Designing a minibinder against the arginase of an unclassified Helicobacter

The target is an arginase from an unclassified Helicobacter, and the sequence used may be one domain of it: MSLQIVGIYSDIAASKRGAAKGVDVLMGLLQKSYSAMVEKEIKIINNRNPKAEKASYAKNIQEIYDFFKDDLIPKMKNVFQEKSFPLIFSGDHSSALGTIQALKSSYPQKSIAIVWIDAHSDIHTPYDSSSGNIHGMPLGGVVNVAKSGENILDKNIENQWEKLCTLGGDGEIKPQNIVYIGTRSMEKSERDIIKKFNIPLYQVSQIRKDTVGSIDKIISYLDFVDMVYLSVDIDVLDGKIFTSTGVRENNGLYPDELDKCIKLIIEGLNQKLVAVEFTEFNPTLEDSNHNRDNEVLLNIITNTIDSLKKLFP
The starting binder, a 70-residue minibinder: DDDDEDSPGTITVDPANFDGDPEALAEFVRSKIARRREQLAERGDDSPLEVVPRYDPEGELEEIFIRVVN

The two are predicted to dock like this:
Amino acid sequence: MSLQIVGIYSDIAASKRGAAKGVDVLMGLLQKSYSAMVEKEIKIINNRNPKAEKASYAKNIQEIYDFFKDDLIPKMKNVFQEKSFPLIFSGDHSSALGTIQALKSSYPQKSIAIVWIDAHSDIHTPYDSSSGNIHGMPLGGVVNVAKSGENILDKNIENQWEKLCTLGGDGEIKPQNIVYIGTRSMEKSERDIIKKFNIPLYQVSQIRKDTVGSIDKIISYLDFVDMVYLSVDIDVLDGKIFTSTGVRENNGLYPDELDKCIKLIIEGLNQKLVAVEFTEFNPTLEDSNHNRDNEVLLNIITNTIDSLKKLFP
Amino acid sequence: DDDDEDSPGTITVDPANFDGDPEALAEFVRSKIARRREQLAERGDDSPLEVVPRYDPEGELEEIFIRVVN
Repeated sequence: MSLQIVGIYSDIAASKRGAAKGVDVLMGLLQKSYSAMVEKEIKIINNRNPKAEKASYAKNIQEIYDFFKDDLIPKMKNVFQEKSFPLIFSGDHSSALGTIQALKSSYPQKSIAIVWIDAHSDIHTPYDSSSGNIHGMPLGGVVNVAKSGENILDKNIENQWEKLCTLGGDGEIKPQNIVYIGTRSMEKSERDIIKKFNIPLYQVSQIRKDTVGSIDKIISYLDFVDMVYLSVDIDVLDGKIFTSTGVRENNGLYPDELDKCIKLIIEGLNQKLVAVEFTEFNPTLEDSNHNRDNEVLLNIITNTIDSLKKLFP
Repeated sequence: DDDDEDSPGTITVDPANFDGDPEALAEFVRSKIARRREQLAERGDDSPLEVVPRYDPEGELEEIFIRVVN
């Protein structure tokens, strides 16, 4: 098995633009360090650049839909049908709603689970989001269980949301097929969904106390699924340590803790692992330590590649 | 959930994430207050925020809510 690098250049679903440029930085860092290891590079460009909406429960949803429909989902279906393993760098986390739909569409008879390493649960929908930023909604869209909520949506927004969530077909991924790691920042509506469906969540303190034991439980929990999508939002790192991300959260994982989690997950899932994604790296933020953050990211991604290559010699 | 606050997006904080470190918990709560204040300010909303602890039947801190006062 060989490795393919997929860059998804979209950040129009985030509160702050710039993470699409983060994709280029990540691709460039790999070229300097691992040019011989990159068998294939695929760039999926979002040229849509809408102005920020101030009072929408689903900001930029039409442009996100057009990108998913015309560019992202078709190209990711091709990626998942190739023999090479996709290492995905995306701008904002909304792209996971598209990539997971492409995975589901490519393998409609396979059960899919998602390991979500993130400070945030990203299980909002327009029915309950305070901000309307769709990068907080990819898992809300993937599971698509909310049909009402605190926000009163006009019918146009309801229809656009449903269309966005069904681009990959009418199949569903059950909420119980999500496992959270490091998630610590949420609103009551998100916590209530997690409790309602008993979605496993491994806190930073649990990981820190017993990393191996926690990951072993996750692997056992996922034993009966066919395929696992691993998504790593870099904002799972402690916001005091890693600052090149749009929504920093204190009390996160340290880089060596994240590195160990990823390594153990790759080893434990083995052939069930079908993709690894890194997202939400924003190198354009004026108040961030770019040089330190680039070194942290390069080290984590380097170790991830080494783990993946050992899995597929 | 008509019984809950009408304020959008009550923030929840799980104290178990900070096992044995009350200073880290307090700092995290202050960071959430600061960010929510910024979000409200963008809308011209200066409504006060309150921090509401919730305890289990045994008296242990179970959850902290941060919400708009109305």
Structures and binding outcomes alike come from computation, and nothing here was tested in the laboratory.

Trial 1 combined D1F + F18W + A24V on the starting design. Asp1, in the binder's leading loop, had no steady contact. Phe18, in a later loop, packed against the target's Asn251, and Ala24, on the first helix, only grazed that same residue. The trio was predicted to bind far more weakly, so the starting design stayed the running best. The model could no longer place the binder reliably. One possible reason is that the larger Trp18 and Val24 crowded the area around Asn251.

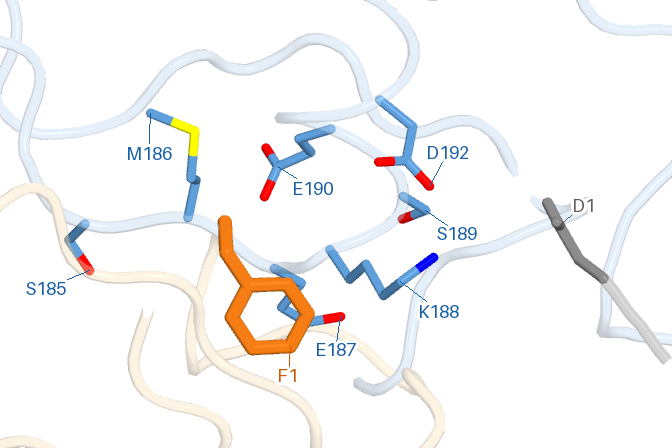
D1F, with the old side chain in gray, the new one in orange and target residues Ser185 to Asp192 in blue, the variant being laid onto the earlier pose. In every panel, a dashed line is a polar contact in that particular model; the description keeps to bonds found in a majority of the models.

Trial 2 made S7P + R37L. Ser7 sits in the loop before the first strand and Arg37 on the first helix, and neither had a steady contact with the target. Predicted affinity was higher, and both swaps were carried forward. The new residues made no steady contacts either, but the binder's Asp6 now packed on the target's Lys188, Pro8 on Glu150, and Thr12 on Met186 instead of Lys188. Proline is a rigid residue, so it may have steadied the loop, though nothing separates its effect from that of Leu37.

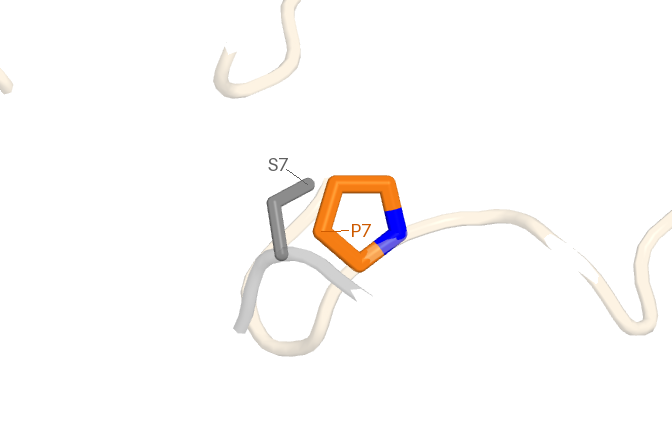
S7P in the loop before the first strand, with no target residue close enough to be drawn.

Trial 3 tested D6E + K32N. Asp6 packed on the target's Lys188, while Lys32, on the first helix, hydrogen-bonded to Ser185 and formed a salt bridge with Glu249. The pair was predicted to be strongly deleterious, and the running best stood. No dependable pose remained. Asn32 has no charge to offer Glu249, which may have contributed, while D6E kept its negative charge.

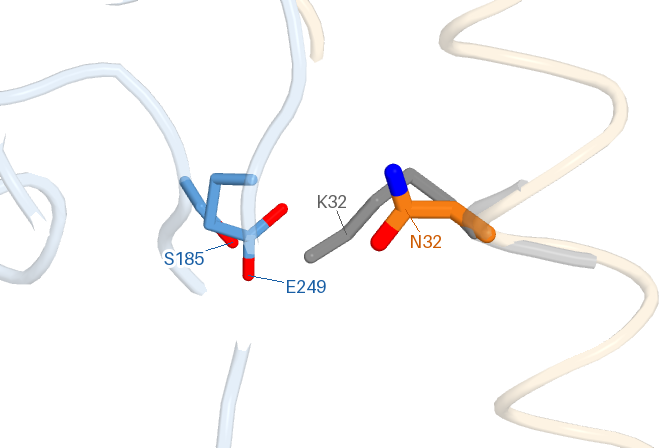
K32N beside the target's Ser185 and Glu249, laid onto the earlier pose.

Trial 4 paired T12V + K32H. Thr12, on the first strand, shared a backbone-to-backbone hydrogen bond with the target's Met186 and packed on Met186 and Arg191. Lys32 had the Ser185 and Glu249 contacts just described. This pair was predicted to be neutral, and the running best was kept. Val12 retained the backbone bond but packed on Lys188 instead, and His32 hydrogen-bonded to both Ser185 and Glu249. Since His can still make polar contacts, it may have made up for the lost salt bridge.

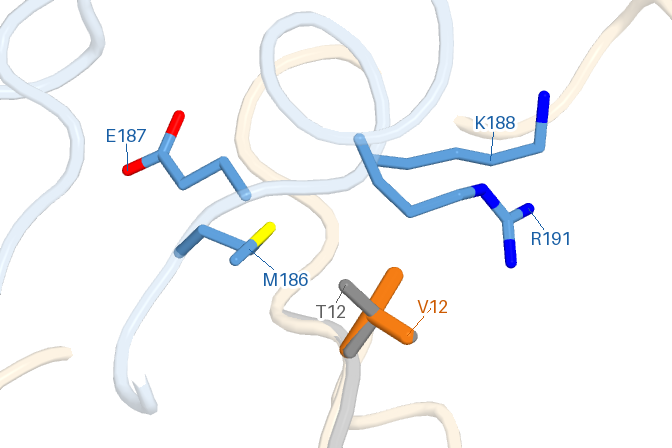
T12V on the first strand, near the target's Met186, Glu187, Lys188 and Arg191.

Trial 5 brought in T10I + A16G. Thr10, on the first strand, held a backbone-to-backbone hydrogen bond with the target's Lys188 and packed on it. Ala16, in the following loop, used its backbone to hydrogen-bond to Ser205. Together the swaps were predicted to impair binding, so neither was kept. Both positions kept their contacts, but the pose shifted: Gly9 gained a backbone hydrogen bond to Ser130, while Asp6, Pro8 and Arg43 lost theirs to Lys188, Glu150 and Ser130. Glycine's extra flexibility may have loosened the loop, but the two swaps can't be told apart.

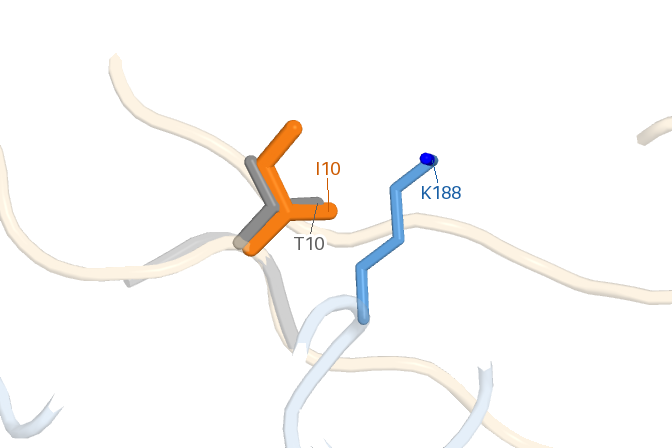
T10I facing the target's Lys188.

Trial 6 made G9I + T12V + K32H, which is trial 4's pair plus a swap at Gly9, a first-strand residue that only brushed the target's Ser130 and Glu187. Thr12 and Lys32 started from the same contacts as in trial 4. This set was predicted to bind more tightly, and all three swaps entered the running best. Ile9 packed on Ser130, Val12 kept its contacts with Met186 and Arg191, His32 kept the hydrogen bond to Ser185, and the binder's Glu27 gained one to Asn250. Asp6, Pro8 and Ala16 lost contacts. Because the other two swaps had been neutral without it, G9I probably made the difference, by giving the strand a nonpolar side chain that glycine lacks.

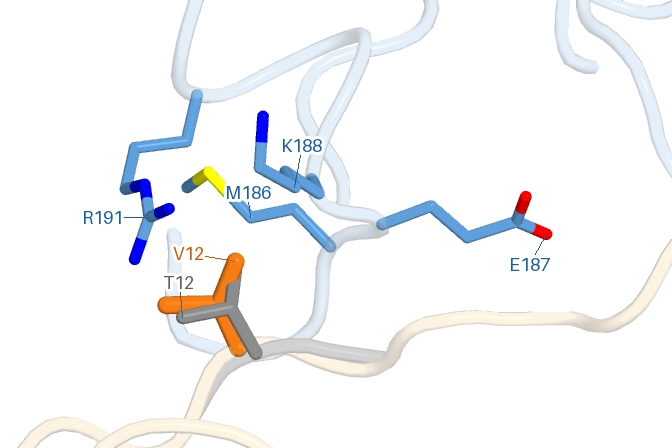
T12V in the company of G9I and K32H, near the target's Met186, Glu187, Lys188 and Arg191.

Trial 7 changed N17L + E63W. Asn17, in a loop, reached the backbone of the target's Arg184 with a side-chain hydrogen bond and packed on that residue. Glu63, on the third strand, packed on Lys188 and formed a salt bridge with Arg191. Predicted affinity was far lower, and the running best did not change. The model found no trustworthy pose. Leu17 can't hydrogen-bond through its side chain and Trp63 carries no negative charge, so either loss could be to blame.

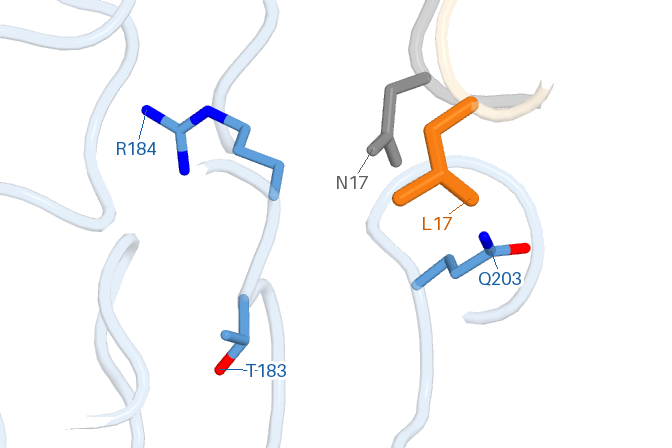
N17L near the target's Thr183, Arg184 and Gln203, laid onto the earlier pose.

Trial 8 introduced V12W + E27D + H32A. Val12 packed on the target's Met186 and Arg191, Glu27 on the first helix bridged to Lys240 and hydrogen-bonded to Asn250, and His32 hydrogen-bonded to Ser185. The set was predicted to impair binding severely, and none of it was adopted. The binder's placement became uncertain. Ala32 has no polar group to replace the bond to Ser185, which is one plausible cause among three.

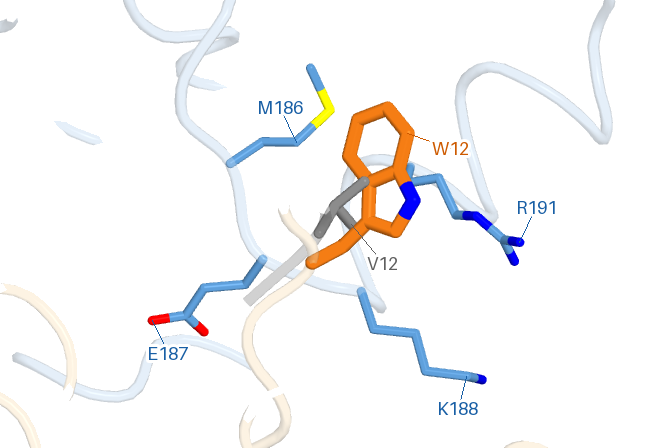
V12W at the target's Met186, Glu187, Lys188 and Arg191.

Trial 9 put in E27K + F28H + E42K, all on the first helix. Glu27 touched Lys240 and Asn250 as before, Phe28 packed on the target's Ser185, and Glu42 lightly met Lys59. This was predicted to bind much more weakly, and the running best held. No reliable pose survived. Lys27 and Lys42 would each put a positive charge near a target lysine, so repulsion is a likely factor.

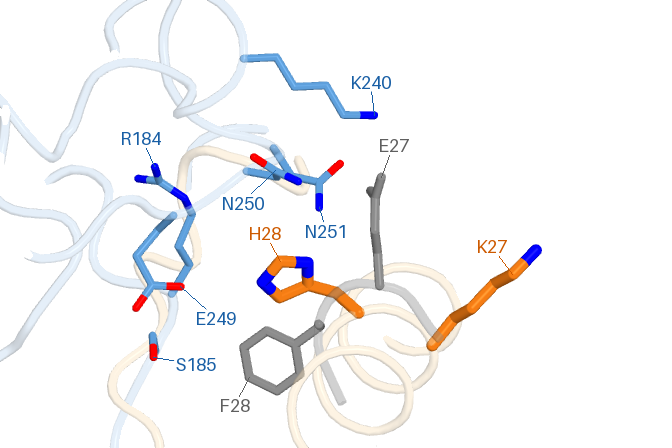
E27K and F28H among the target's Arg184, Ser185, Lys240, Glu249, Asn250 and Asn251, laid onto the earlier pose.

Trial 10 tried P7L + N17S + E27F. Pro7 lightly touched the target's Tyr57, Glu150 and Asn151, Asn17 held Arg184, and Glu27 held Lys240 and Asn250. The combination was predicted to be highly deleterious and was dropped. The pose was again unreliable. Phe27 can't form a salt bridge with Lys240, which may account for part of the loss.

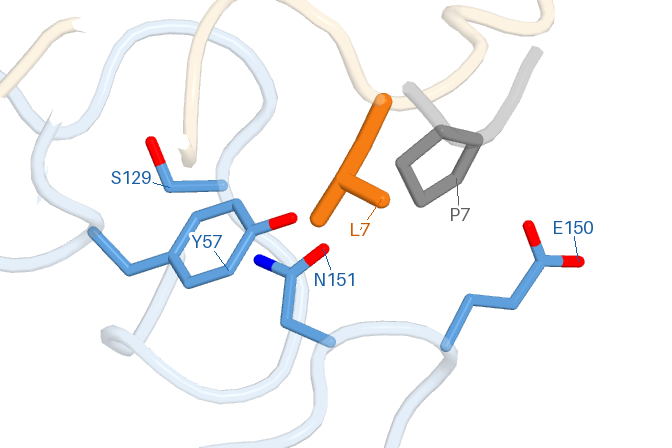
P7L near the target's Tyr57, Ser129, Glu150 and Asn151, laid onto the earlier pose.

Trial 11 swapped P8E + E38Y + E62M. All three original residues made only marginal contact: Pro8 with the target's Glu150, Glu38 on the first helix with Lys16, and Glu62 on the third strand with Arg191. Predicted binding fell sharply, leaving the running best in place. The model gave no firm pose. Each swap worsens the local charge match, since Glu8 would face Glu150 while Tyr38 and Met62 give up negative charges near Lys16 and Arg191.

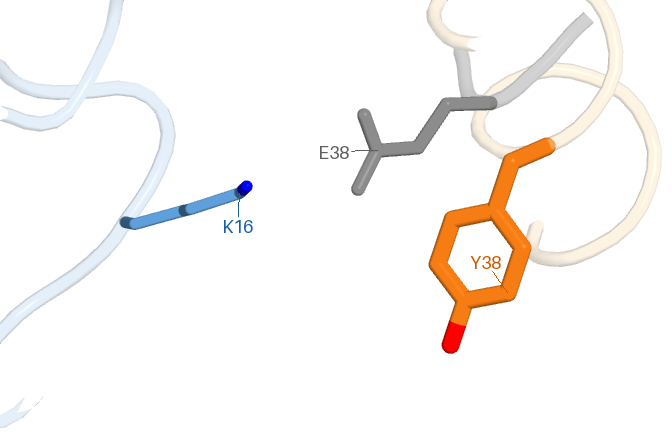
E38Y near the target's Lys16, laid onto the earlier pose.

Trial 12 joined A16Y + E42D. Ala16 lightly touched the target's Gln203 and Ser205, and Glu42 lightly touched Lys59. The pair was predicted to bind far more weakly, and the running best remained. Tyr16 did pack on Gln203 and Gln206, while Asp42 had no steady contact. The contacts alone don't explain so large a drop.

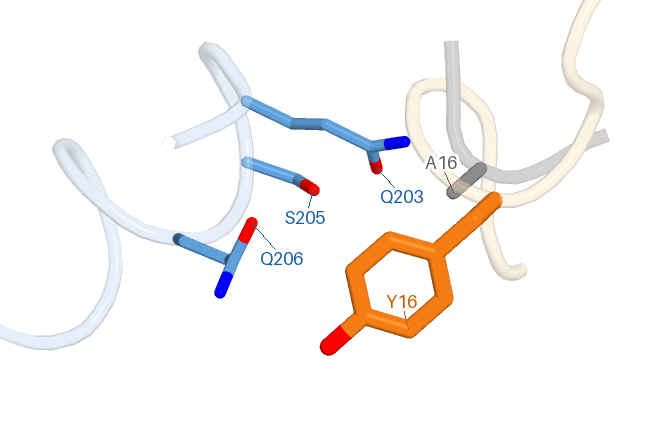
A16Y near the target's Gln203, Ser205 and Gln206.

Trial 13 tested A24Q + E63Q. Ala24 grazed the target's Asn251, and Glu63 packed on Lys188 and bridged to Arg191. Predicted affinity dropped steeply, and both swaps were left out. No settled pose emerged. Gln63 is close to Glu in size but uncharged, which suggests that the charge facing Arg191 matters, although A24Q may share the blame.

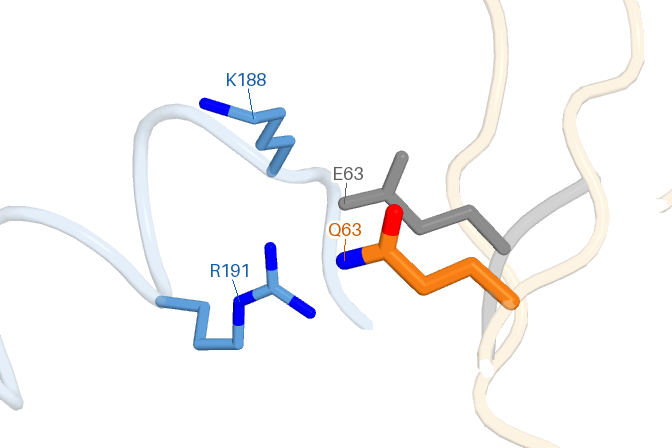
E63Q by the target's Lys188 and Arg191, laid onto the earlier pose.

Trial 14 combined I9V + V12I + E63L. Ile9 packed on the target's Ser130, Val12 on Met186 and Arg191, and Glu63 on Lys188 with its salt bridge to Arg191. The trio was predicted to be strongly deleterious, and the running best carried on. The model lost confidence in the placement. The strand swaps were mild changes in size, so the missing charge at Leu63 is the likelier problem, though this isn't proven.

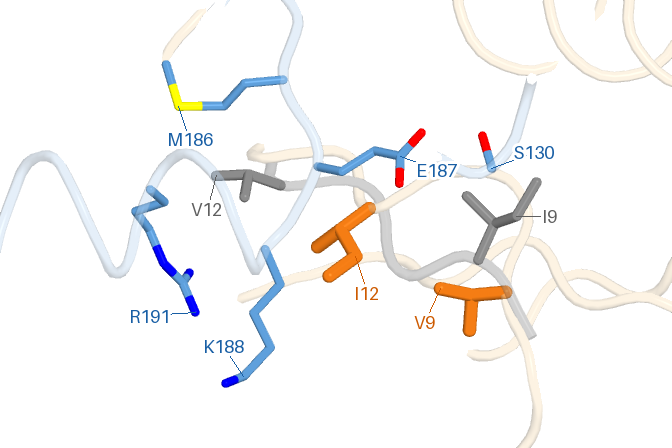
I9V and V12I near the target's Ser130, Met186, Glu187, Lys188 and Arg191, laid onto the earlier pose.

Trial 15 made F28I + E38Y + E63W. Phe28 packed on the target's Ser185, Glu38 lightly touched Lys16, and Glu63 made its usual contacts with Lys188 and Arg191. Binding was predicted to be much weaker, so the running best was unchanged. No dependable pose was found. Two negative charges near positive target residues were removed at once, which may explain much of it.

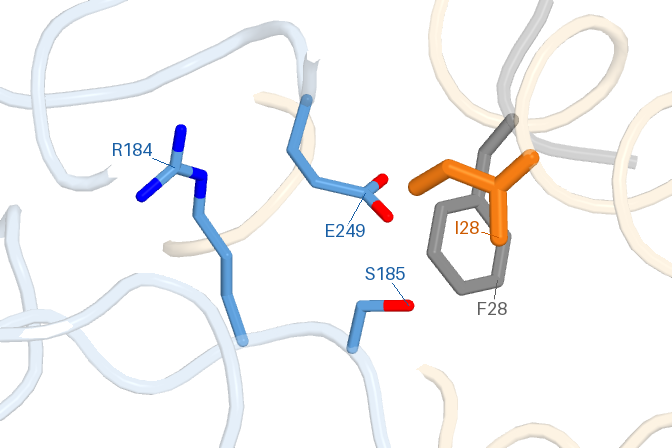
F28I near the target's Arg184, Ser185 and Glu249.

Trial 16 paired H32A + Q39R on the first helix. His32 hydrogen-bonded to the target's Ser185, and Gln39 packed on Ser131. The pair was predicted to impair binding badly, and it was not kept. The pose could not be trusted. Ala32 again lacks a polar group for Ser185, and Arg39 adds bulk and charge, so the cause can't be assigned.

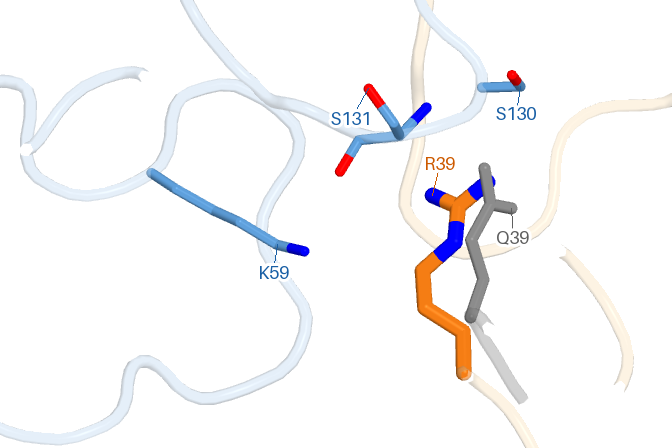
Q39R near the target's Lys59, Ser130 and Ser131, laid onto the earlier pose.

Trial 17 changed I33V + F65E. Ile33, on the first helix, and Phe65, on the third strand, had no steady contact with the target in the running best. The pair was predicted to be beneficial and became part of the running best. Neither new residue gained a steady contact, so the interface doesn't show why.

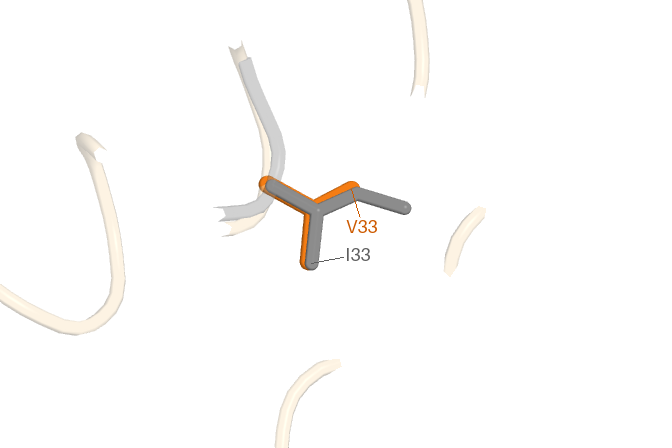
I33V on the first helix, with no target residue close enough to be drawn.

The design from trial 17 is the overall best, with a far higher predicted affinity than the starting design: DDDDEDPPITIVVDPANFDGDPEALAEFVRSHVARRLEQLAERGDDSPLEVVPRYDPEGELEEIEIRVVN

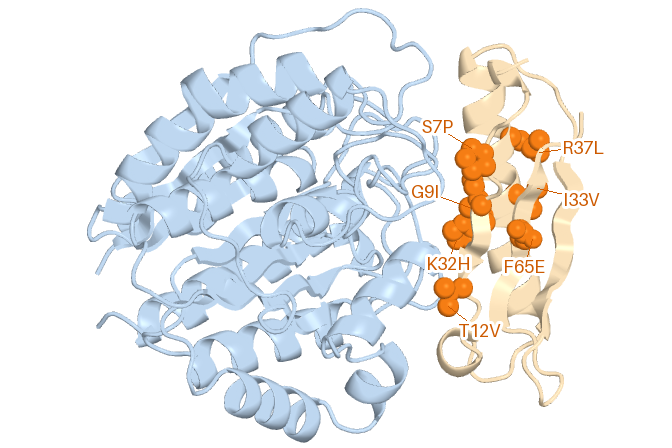
The whole final complex, with the target in pale blue, the binder in pale orange and the side chains that differ from the start as orange spheres.

The predictions favor a binder whose first strand lies along the target's Met186 and Lys188 through backbone hydrogen bonds. On that strand, position 9 wants a nonpolar side chain against Ser130, and Ile is the best supported. Position 12 accepts Thr or Val, while Trp and Ile appeared only in sets that failed. Thr10 is best left alone, as its one replacement came in a weaker pair.

Opposite Lys188 and Arg191, position 63 should stay Glu: Trp, Gln and Leu all failed there, though always with other swaps. On the first helix, position 32 needs a side chain that can hold Ser185. Lys and His served, whereas sets with Asn or Ala did not. Arg35, never varied, bridges to the target's Glu249 and is worth keeping, as are Phe28 against Ser185 and Gln39 against Ser131. In the loop, Asn17 holds the backbone of Arg184, and neither Leu nor Ser replaced it successfully.

What to avoid is adding positive charge near the target's lysines, removing negative charge near Lys188 and Arg191, and enlarging the small residues at positions 16 and 24. These cautions rest on combined swaps, so testing them one at a time would be the most useful next step.